# Reshaping a nanobody's contacts with a bacterial acetyltransferase

The target is an acetyltransferase from Gammaproteobacteria.

Target sequence: MIRLIKRLIFFWSAPRLGPDMPLTYYLSFSRRISDKICRIKFASFGKRTEFRVGAYAIETDKIHLGNNVVIRPGSMLFASPLSNDLKQIVIEDDVMLGSGVHIYVSNHTFSDVSKPIIWQGHQNVRPVHIGRGAWIGANVVILPGVSIGENSVIGAGSIVTHSIPARVVACGNPAKVIRLLDNRHPDSA

Starting binder, a nanobody numbered sequentially along its chain: QVQLVETGGGLVQAGGSLRLSCAASGNSISNYSMGWYRQAPGKQRELVAAILDSGEIIYADSVQGRFTISRDNAKNAVYLQMNSLTPEDTAVYFCNAWGSNLRDNPGRGSYWGQGTQVTVSS

Structure prediction before any mutation:
């Protein structure tokens, strides 16, 4: 009885969402209930924002989602318990994440050749910011410290290692700006 | 917190030159990507030139070969040399800083200046 109650409290209160949290995961098939769970778990969770079933997030109390944000299945938001910074991942209004997008805020340290990397710990947390109206394509990886400018498009499958200016299309590994957005460039980038 | 102030705008005849300056205060810009945007009346703000934190320099096609962006980290400033100006270059020009090192202002993607008017007469 006490262990069951403690497990139920953990699933409800822990700053994590995903299939490894089965109570909140199954309740998330109701859009109304999912919205309430997300408002409890995320540091901020705006109006009309969707954290769709099949998405994953850890340290959700360090993640801020604006209004009208869409996080599609398979996307993974990895904030870190290794810093008390409460704004490690910030996703502004009107951002769309495609499926399978991965966001990281820290790397392992790996420069000491005398010992295995697992024993070297982590580098400092470097926050990620995604600007208003950006569209992040499917299977994009966003590395620690990246800021993506407002209304920019990141092509599917890209690895974003450096910050991207506003109103551009960037893609590749590493992602590079391939064109500037204006009224002369239709949606065929 | 970074504050950006643009100077060097004004009225110039077609074919002329202007040099815009963007002075930064409050923090060093050495780790930021820096850029110039412009906005003409009734149009969307568009990127003109940028120096990324990777060292990459980007120009809009419409200004390639005529404009030169540069930075001076010692003076904490970014410049835009604009040559061979045409009336289509008339706009408010904004300095912008963005980058991975935004800890000192969490929740912001970038910093914008107030803008400086550039008017190119025919």

Every structure and every binding outcome described here was computed from predicted models; nothing was measured in a laboratory.

## CDR3 and CDR2 around the S163–P165 loop

The first step combined three CDR3 mutations in the binder, W98G/R103L/P106S. W98 packed against S163, I164 and P165 of the target, R103 had no steady target contact, and P106 only grazed the target's K87. With all three in place, binding to the target was predicted to go down, and by a large margin. The model gave no reliable placement for the new residues, so the contacts could not explain the loss. Glycine's lack of a side chain to replace the indole of W98 was one possible reason, but the three mutations were not separated. The starting design remained the parent.

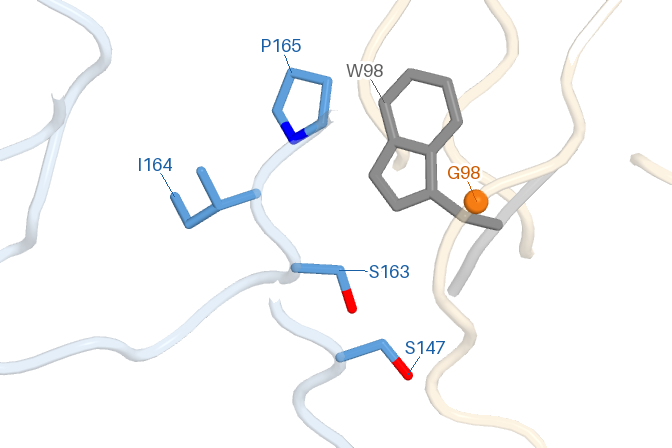
Close-up of W98G, with the old binder side chain in gray, the new residue in orange and target residues S147, S163, I164 and P165 in blue. The close-ups each come from a single predicted structure, whose polar contacts are dashed; the text goes by what most predictions agree on, which may be fewer bonds.

The next step moved to CDR2 with L52Q/S54A. In the parent, L52 packed on the target's P165 and S54 packed on H162. When both mutations were put into the binder, its predicted affinity for the target held. The side chain of Q52 now made an H-bond to the backbone of S163, while A54 had no steady contact. A polar contact gained may have offset the packing lost, though the pair cannot show what each mutation did alone. The parent was kept.

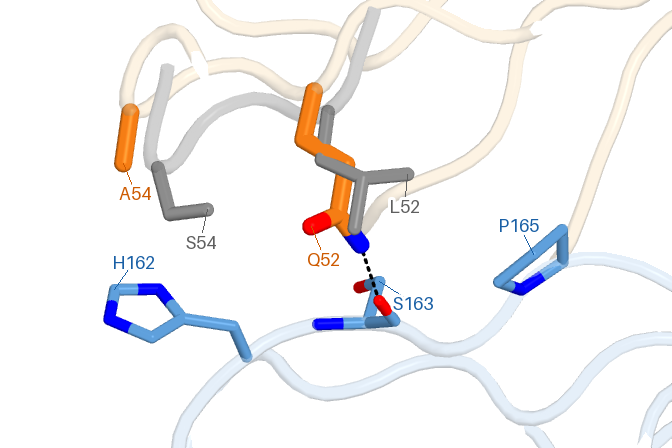
Close-up of L52Q and S54A beside target residues H162, S163 and P165.

Back in CDR3, the following step tried S100Q/R108Y/G109N. S100 packed on the target's G145, R108 lightly touched H129, and G109 lightly touched H129 and S147. The triple variant was predicted to bind the target less strongly than the parent, a plain loss rather than a severe one. The new side chains could not be placed with confidence. Q100 and N109 are both bulkier than the residues they replaced, so crowding is possible, but unproven. The parent did not change.

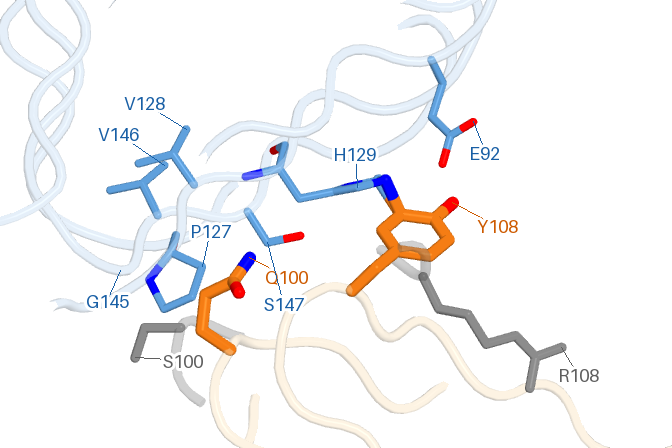
Close-up of S100Q and R108Y near target residues E92, P127, V128, H129, G145, V146 and S147.

W98G was then made by itself, again removing the indole that packed on S163, I164 and P165. In comparison to the parent, the binder carrying it showed a large predicted loss of affinity for the target. Here the effect belonged to one mutation. No trustworthy pose came with it, but the likely reason is simple: glycine has no side chain with which to fill the space or bury a nonpolar surface. The parent still had W98.

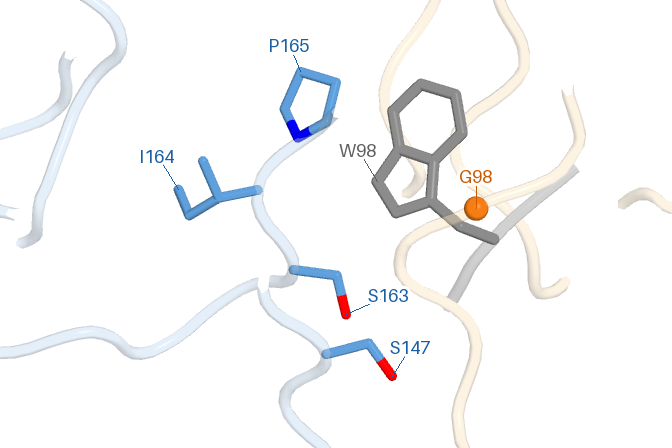
Close-up of W98G alone, with target residues S147, S163, I164 and P165.

The same position was next changed by W98V, which exchanged the large aromatic side chain for a small, branched, nonpolar one. Following this mutation, the binder was predicted to bind the target much more tightly. The pose shifted, and V98 packed on S147 and G149 instead of the old trio. Elsewhere, the side chain of the binder's S33 gained an H-bond to the backbone of S163 and packed on that residue, S100 packed on P127, and E46 moved away from the like-charged D182. A compact nonpolar side chain probably let the binder settle closer than tryptophan did. The W98V design became the parent.

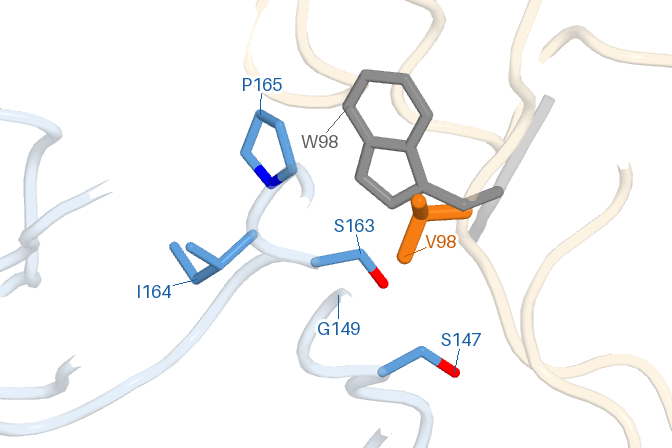
Close-up of W98V with target residues S147, G149, S163, I164 and P165.

## CDR2 at H162 and CDR3 at K87

The next step paired S54N in CDR2 with P106S in CDR3. S54 packed on the target's H162, and P106 now packed on K87. The binder bearing both was predicted to stick to the target better than the parent, a plain gain. N54 still packed on H162, S106 made a backbone H-bond to K87, and the side chain of D53 gained an H-bond to the backbone of S163. Less helpfully, E46 again sat near D182, which has the same charge. The added polar contacts may account for the gain, but credit cannot be divided between the two mutations. Both were carried forward in the new parent.

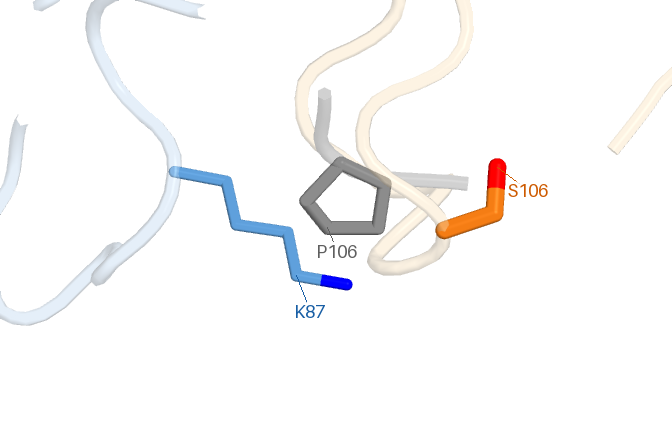
Close-up of P106S near target residue K87, with the old binder laid onto the new pose.

L102W came next, in CDR3, where L102 packed on V125 and P127 of the target. With this mutation in the binder, predicted binding stayed put. W102 had no steady contact with the target, so the extra aromatic surface apparently found nothing to pack on, and the leucine's packing seemed dispensable. The parent kept L102.

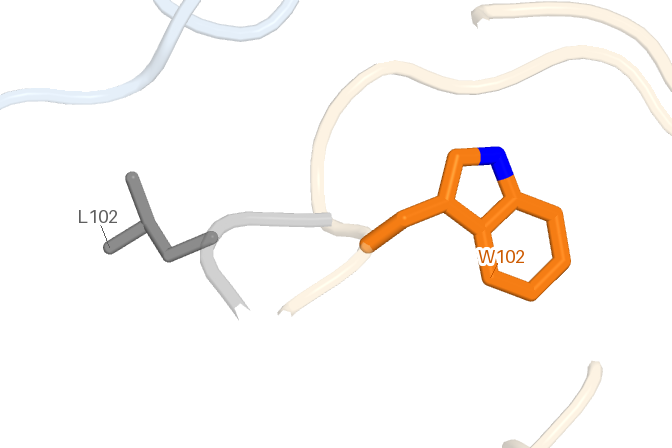
Close-up of L102W, with the old binder laid onto the new pose and no target residue close enough to be drawn.

## CDR1 and CDR2 at H162 and S163

The next step joined S33R in CDR1 with D53E in CDR2. The side chain of S33 H-bonded to the backbone of the target's S163 and packed on it; the side chain of D53 H-bonded to H162 and to the backbone of S163, and packed on H162. With both mutations in the binder, predicted affinity for the target fell sharply. No dependable pose emerged. Both replacements are larger, and so may have been hard to fit where the old residues made close contacts. The step did not show which one did the damage, and the parent stayed.

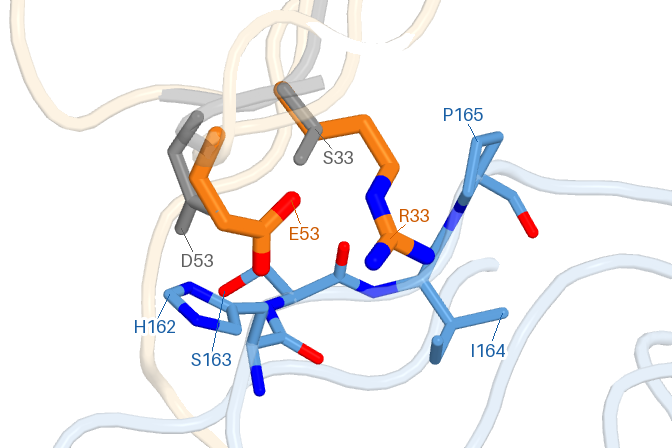
Close-up of S33R and D53E, laid onto the earlier pose, with target residues H162, S163, I164 and P165.

S33N then tested CDR1 alone, replacing the small hydroxyl side chain that bonded to and packed on S163. It appeared from the prediction that this variant bound the target far less strongly than the parent. The new contacts were not resolved. Asparagine is polar too, so polarity alone was evidently not enough; its greater size is a likely problem. S33 remained in the parent.

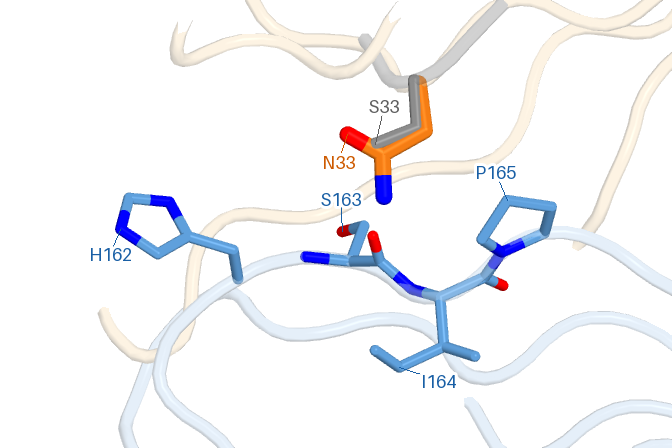
Close-up of S33N, laid onto the earlier pose, with target residues H162, S163, I164 and P165.

The following step combined Y59D at the edge of CDR2 with G107P in CDR3. Y59 lightly touched the target's L180, and G107 lightly touched K87, V90 and H129. In comparison to the parent, the double variant showed a large predicted loss of affinity for the target. D59 had no steady contact, and P107 only brushed V90 and E92. The binder's W112 gained an H-bond to E150, but S106 lost its backbone H-bond to K87. Proline is more rigid than glycine and may have disturbed the loop, although Y59D could also have contributed. The parent was unchanged.

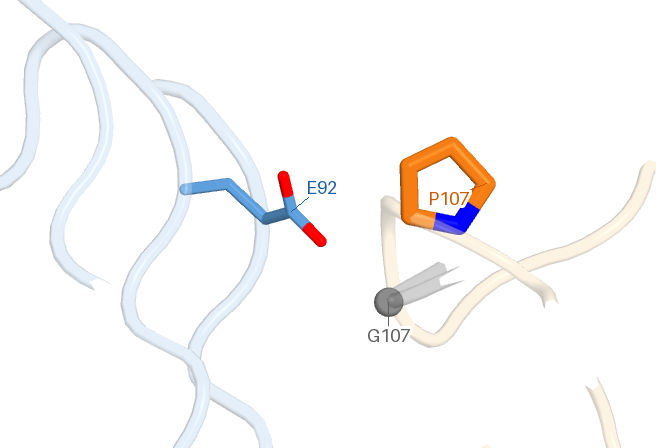
Close-up of G107P near target residue E92, with the old binder laid onto the new pose.

D53Q/N101L followed, again pairing CDR2 with CDR3. D53 held its bonds to H162 and S163, while N101 barely reached P127. Following these mutations, the binder was predicted to bind the target much less tightly. Q53 kept only faint contact with H162 and S163, L101 had none that was steady, and the S106 backbone H-bond to K87 disappeared. Glutamine is longer than aspartate and lacks its negative charge, which may explain the weakened CDR2 contact, but N101L was not tested separately. The parent kept both original residues.

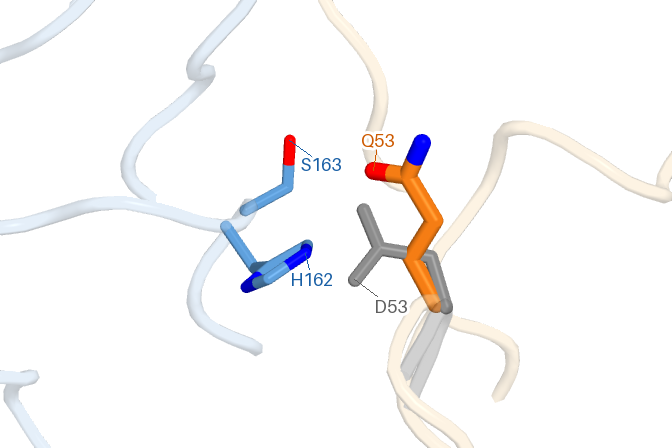
Close-up of D53Q with target residues H162 and S163.

The next step was N54S/V98G/N105D. N54 packed on H162, V98 packed on S147 and G149, and N105 in CDR3 lightly touched K87. The binder bearing all three was predicted to stick to the target far worse than the parent. Its new contacts could not be assigned. The loss of any side chain at position 98 is a plausible cause, in line with W98G alone, but the other two mutations may have added to it. The parent was retained.

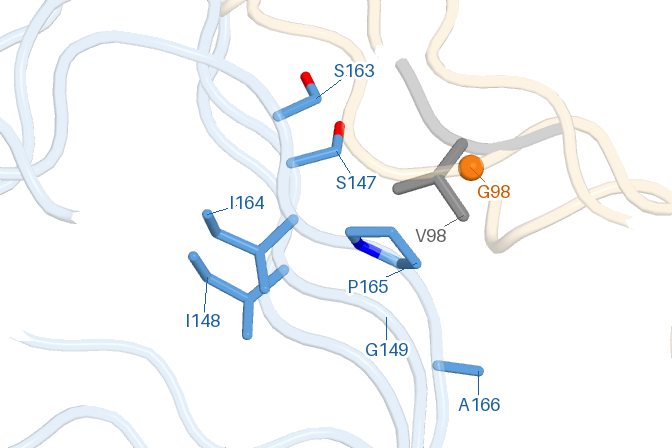
Close-up of V98G, laid onto the earlier pose, with target residues S147, I148, G149, S163, I164, P165 and A166.

## CDR3 along P127, H129, S147 and E150

S33T in CDR1 was then combined with G109H in CDR3. S33 had its side-chain H-bond and packing at S163, and G109 made a backbone H-bond to the target's H129. With this pair in the binder, predicted binding to the target went down plainly. Yet T33 kept the H-bond and packed on both S163 and P165, while H109 packed on E92, H129, G131 and S147 and its side chain H-bonded to the backbone of G131. The binder's A50 also gained packing on P165, and E46 lost its packing on D182. These contacts do not explain the loss: more contact did not mean better predicted binding. The parent stayed.

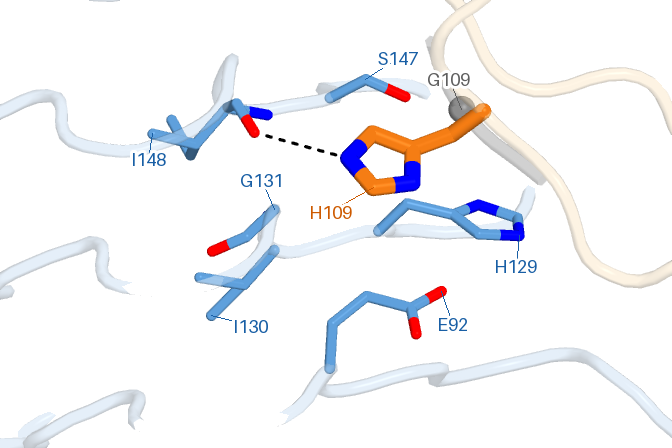
Close-up of G109H with target residues E92, H129, I130, G131, S147 and I148.

G99A tested a single small change in CDR3, at a glycine whose backbone H-bonded to S147. When it was put into the binder, predicted affinity for the target fell by a large margin. A99 kept that bond and added a backbone H-bond to S163, but S33 lost its packing on S163, D53 on H162 and E46 on D182. Even alanine's small side chain may be too much here, pushing neighboring contacts out of place. G99 remained in the parent.

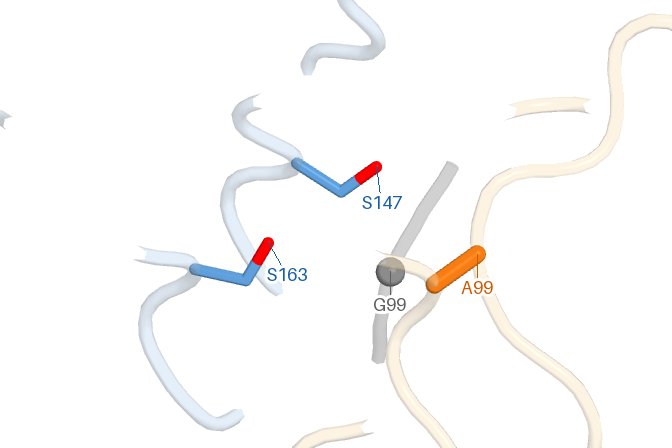
Close-up of G99A with target residues S147 and S163.

R103N, also in CDR3, replaced a positively charged residue that had no steady target contact. The variant was predicted to bind the target about as strongly as the parent. N103 made no steady contact either, so the charge at this position seemed to matter little. The mutation was not carried forward.

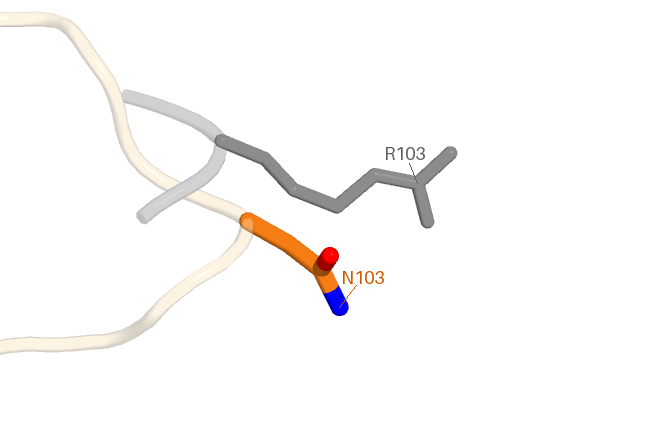
Close-up of R103N, where no target residue is close enough to be drawn.

The next step combined L52I in CDR2 with S100G/N101G in CDR3. L52 packed on P165. S100 was well connected: its side chain H-bonded to S147 and to the backbone of P127, its backbone also H-bonded to S147, and it packed on P127 and G145. N101 barely touched P127. In comparison to the parent, the binder carrying all three showed a plain predicted gain in affinity for the target. I52 still packed on P165, but neither glycine had a steady contact. Instead, V98 added packing on I148, N105 packed on P127, and the side chain of R108 H-bonded to the backbone of P127. L102 lost its packing on P127, and S106 its backbone H-bond to K87. Flexible glycines may have let CDR3 settle into this arrangement, though L52I could share the credit. All three entered the new parent.

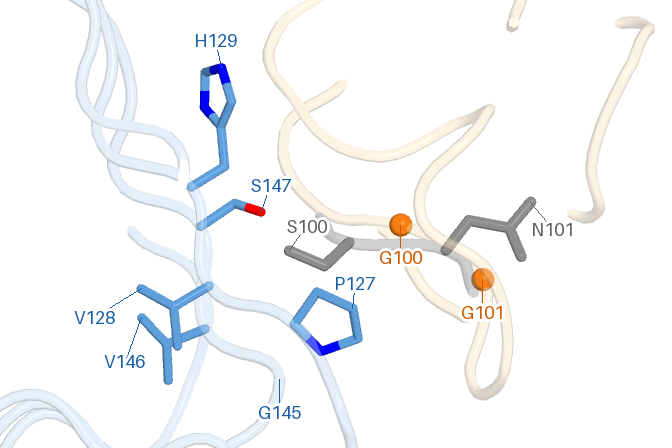
Close-up of S100G and N101G with target residues P127, V128, H129, G145, V146 and S147.

N96L/G99P/S110I came next, all in CDR3. N96 lightly touched the target's A166, the backbone of G99 H-bonded to S147, and the side chain of S110 H-bonded to E150. Following these mutations, the binder was predicted to bind the target far less tightly. No reliable contacts could be read from the model. Isoleucine cannot replace serine's side-chain H-bond to E150, which may be part of the reason, but the three effects were not separated. The parent was kept.

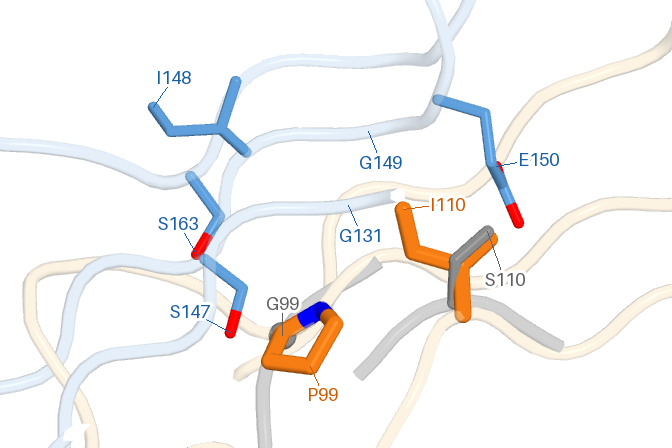
Close-up of G99P and S110I, laid onto the earlier pose, with target residues G131, S147, I148, G149, E150 and S163.

Another step set D53T in CDR2 beside G109T/S110L in CDR3. D53 bonded to H162 and S163, G109 lightly touched H129 and S147, and S110 H-bonded to E150. The binder bearing these mutations was predicted to stick to the target far worse than the parent. Its pose was too uncertain to show new contacts. Threonine lacks aspartate's charge and leucine lacks serine's hydroxyl, so polar contacts were probably lost at both sites, with no way to rank them. The parent was not replaced.

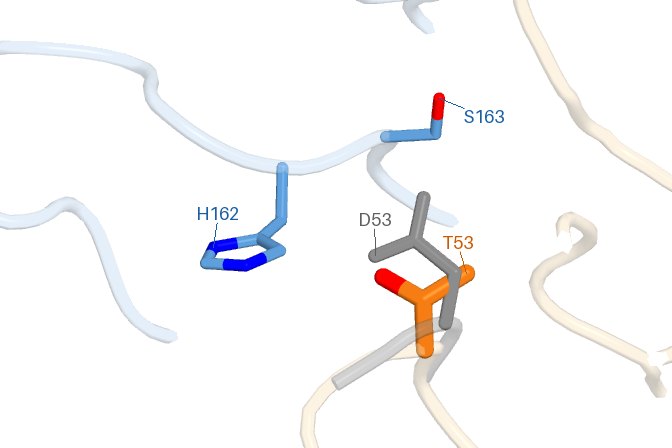
Close-up of D53T with target residues H162 and S163.

## The whole interface

The best design was therefore the one carrying L52I, S54N, W98V, S100G, N101G and P106S, predicted to bind far more strongly than the starting binder.

Final binder sequence: QVQLVETGGGLVQAGGSLRLSCAASGNSISNYSMGWYRQAPGKQRELVAAIIDNGEIIYADSVQGRFTISRDNAKNAVYLQMNSLTPEDTAVYFCNAVGGGLRDNSGRGSYWGQGTQVTVSS

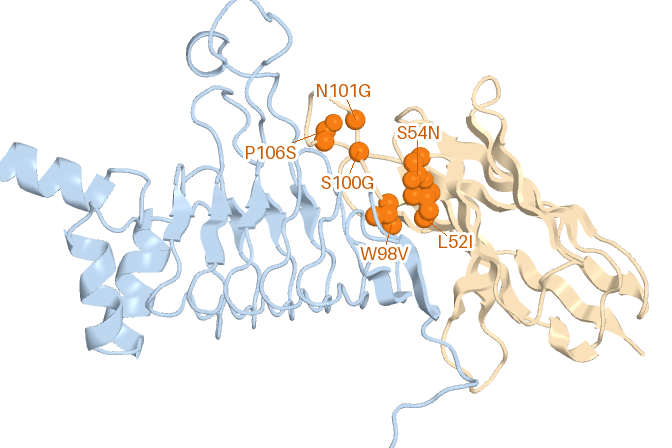
The whole final complex, with the target in pale blue, the binder in pale orange and the side chains that differ from the start as orange spheres.

## What this target wants from a binder

The predictions favor a compact nonpolar side chain at position 98, against S147, I148 and G149. Valine did far better than tryptophan, and glycine alone was a severe loss.

Around H162 and S163, they favor serine at 33 and aspartate at 53. S33N failed alone; arginine and threonine at 33 failed only in combinations. Glutamate, glutamine and threonine at 53 all appeared in losing combinations, so the case for aspartate is consistent but not isolated. Asparagine at 54 suits H162 in the best design, but its own contribution is unknown.

At position 52, a nonpolar residue can pack on P165; glutamine was tolerated alongside S54A in the starting design. Position 99 should stay glycine, since even alanine was costly. Glycines at 100 and 101 belong to the best design, though they arrived together with L52I.

Near E150, a small polar residue such as S110 is the safer choice, because both steps with a greasy replacement lost, always in company. Changes to G109 and G107 also appeared only in losing combinations and deserve caution. Positions 102 and 103 looked permissive to the single changes tried.

The framework contributes too: Y37 reaches the backbone of A166, and D61 forms a salt bridge with R184. Neither was varied, so keeping them is a sensible default rather than a tested rule. E46 remains close to the like-charged D182, an untested weak spot. Above all, the predictions favor a close fit and well-placed polar groups over added bulk or a higher number of contacts.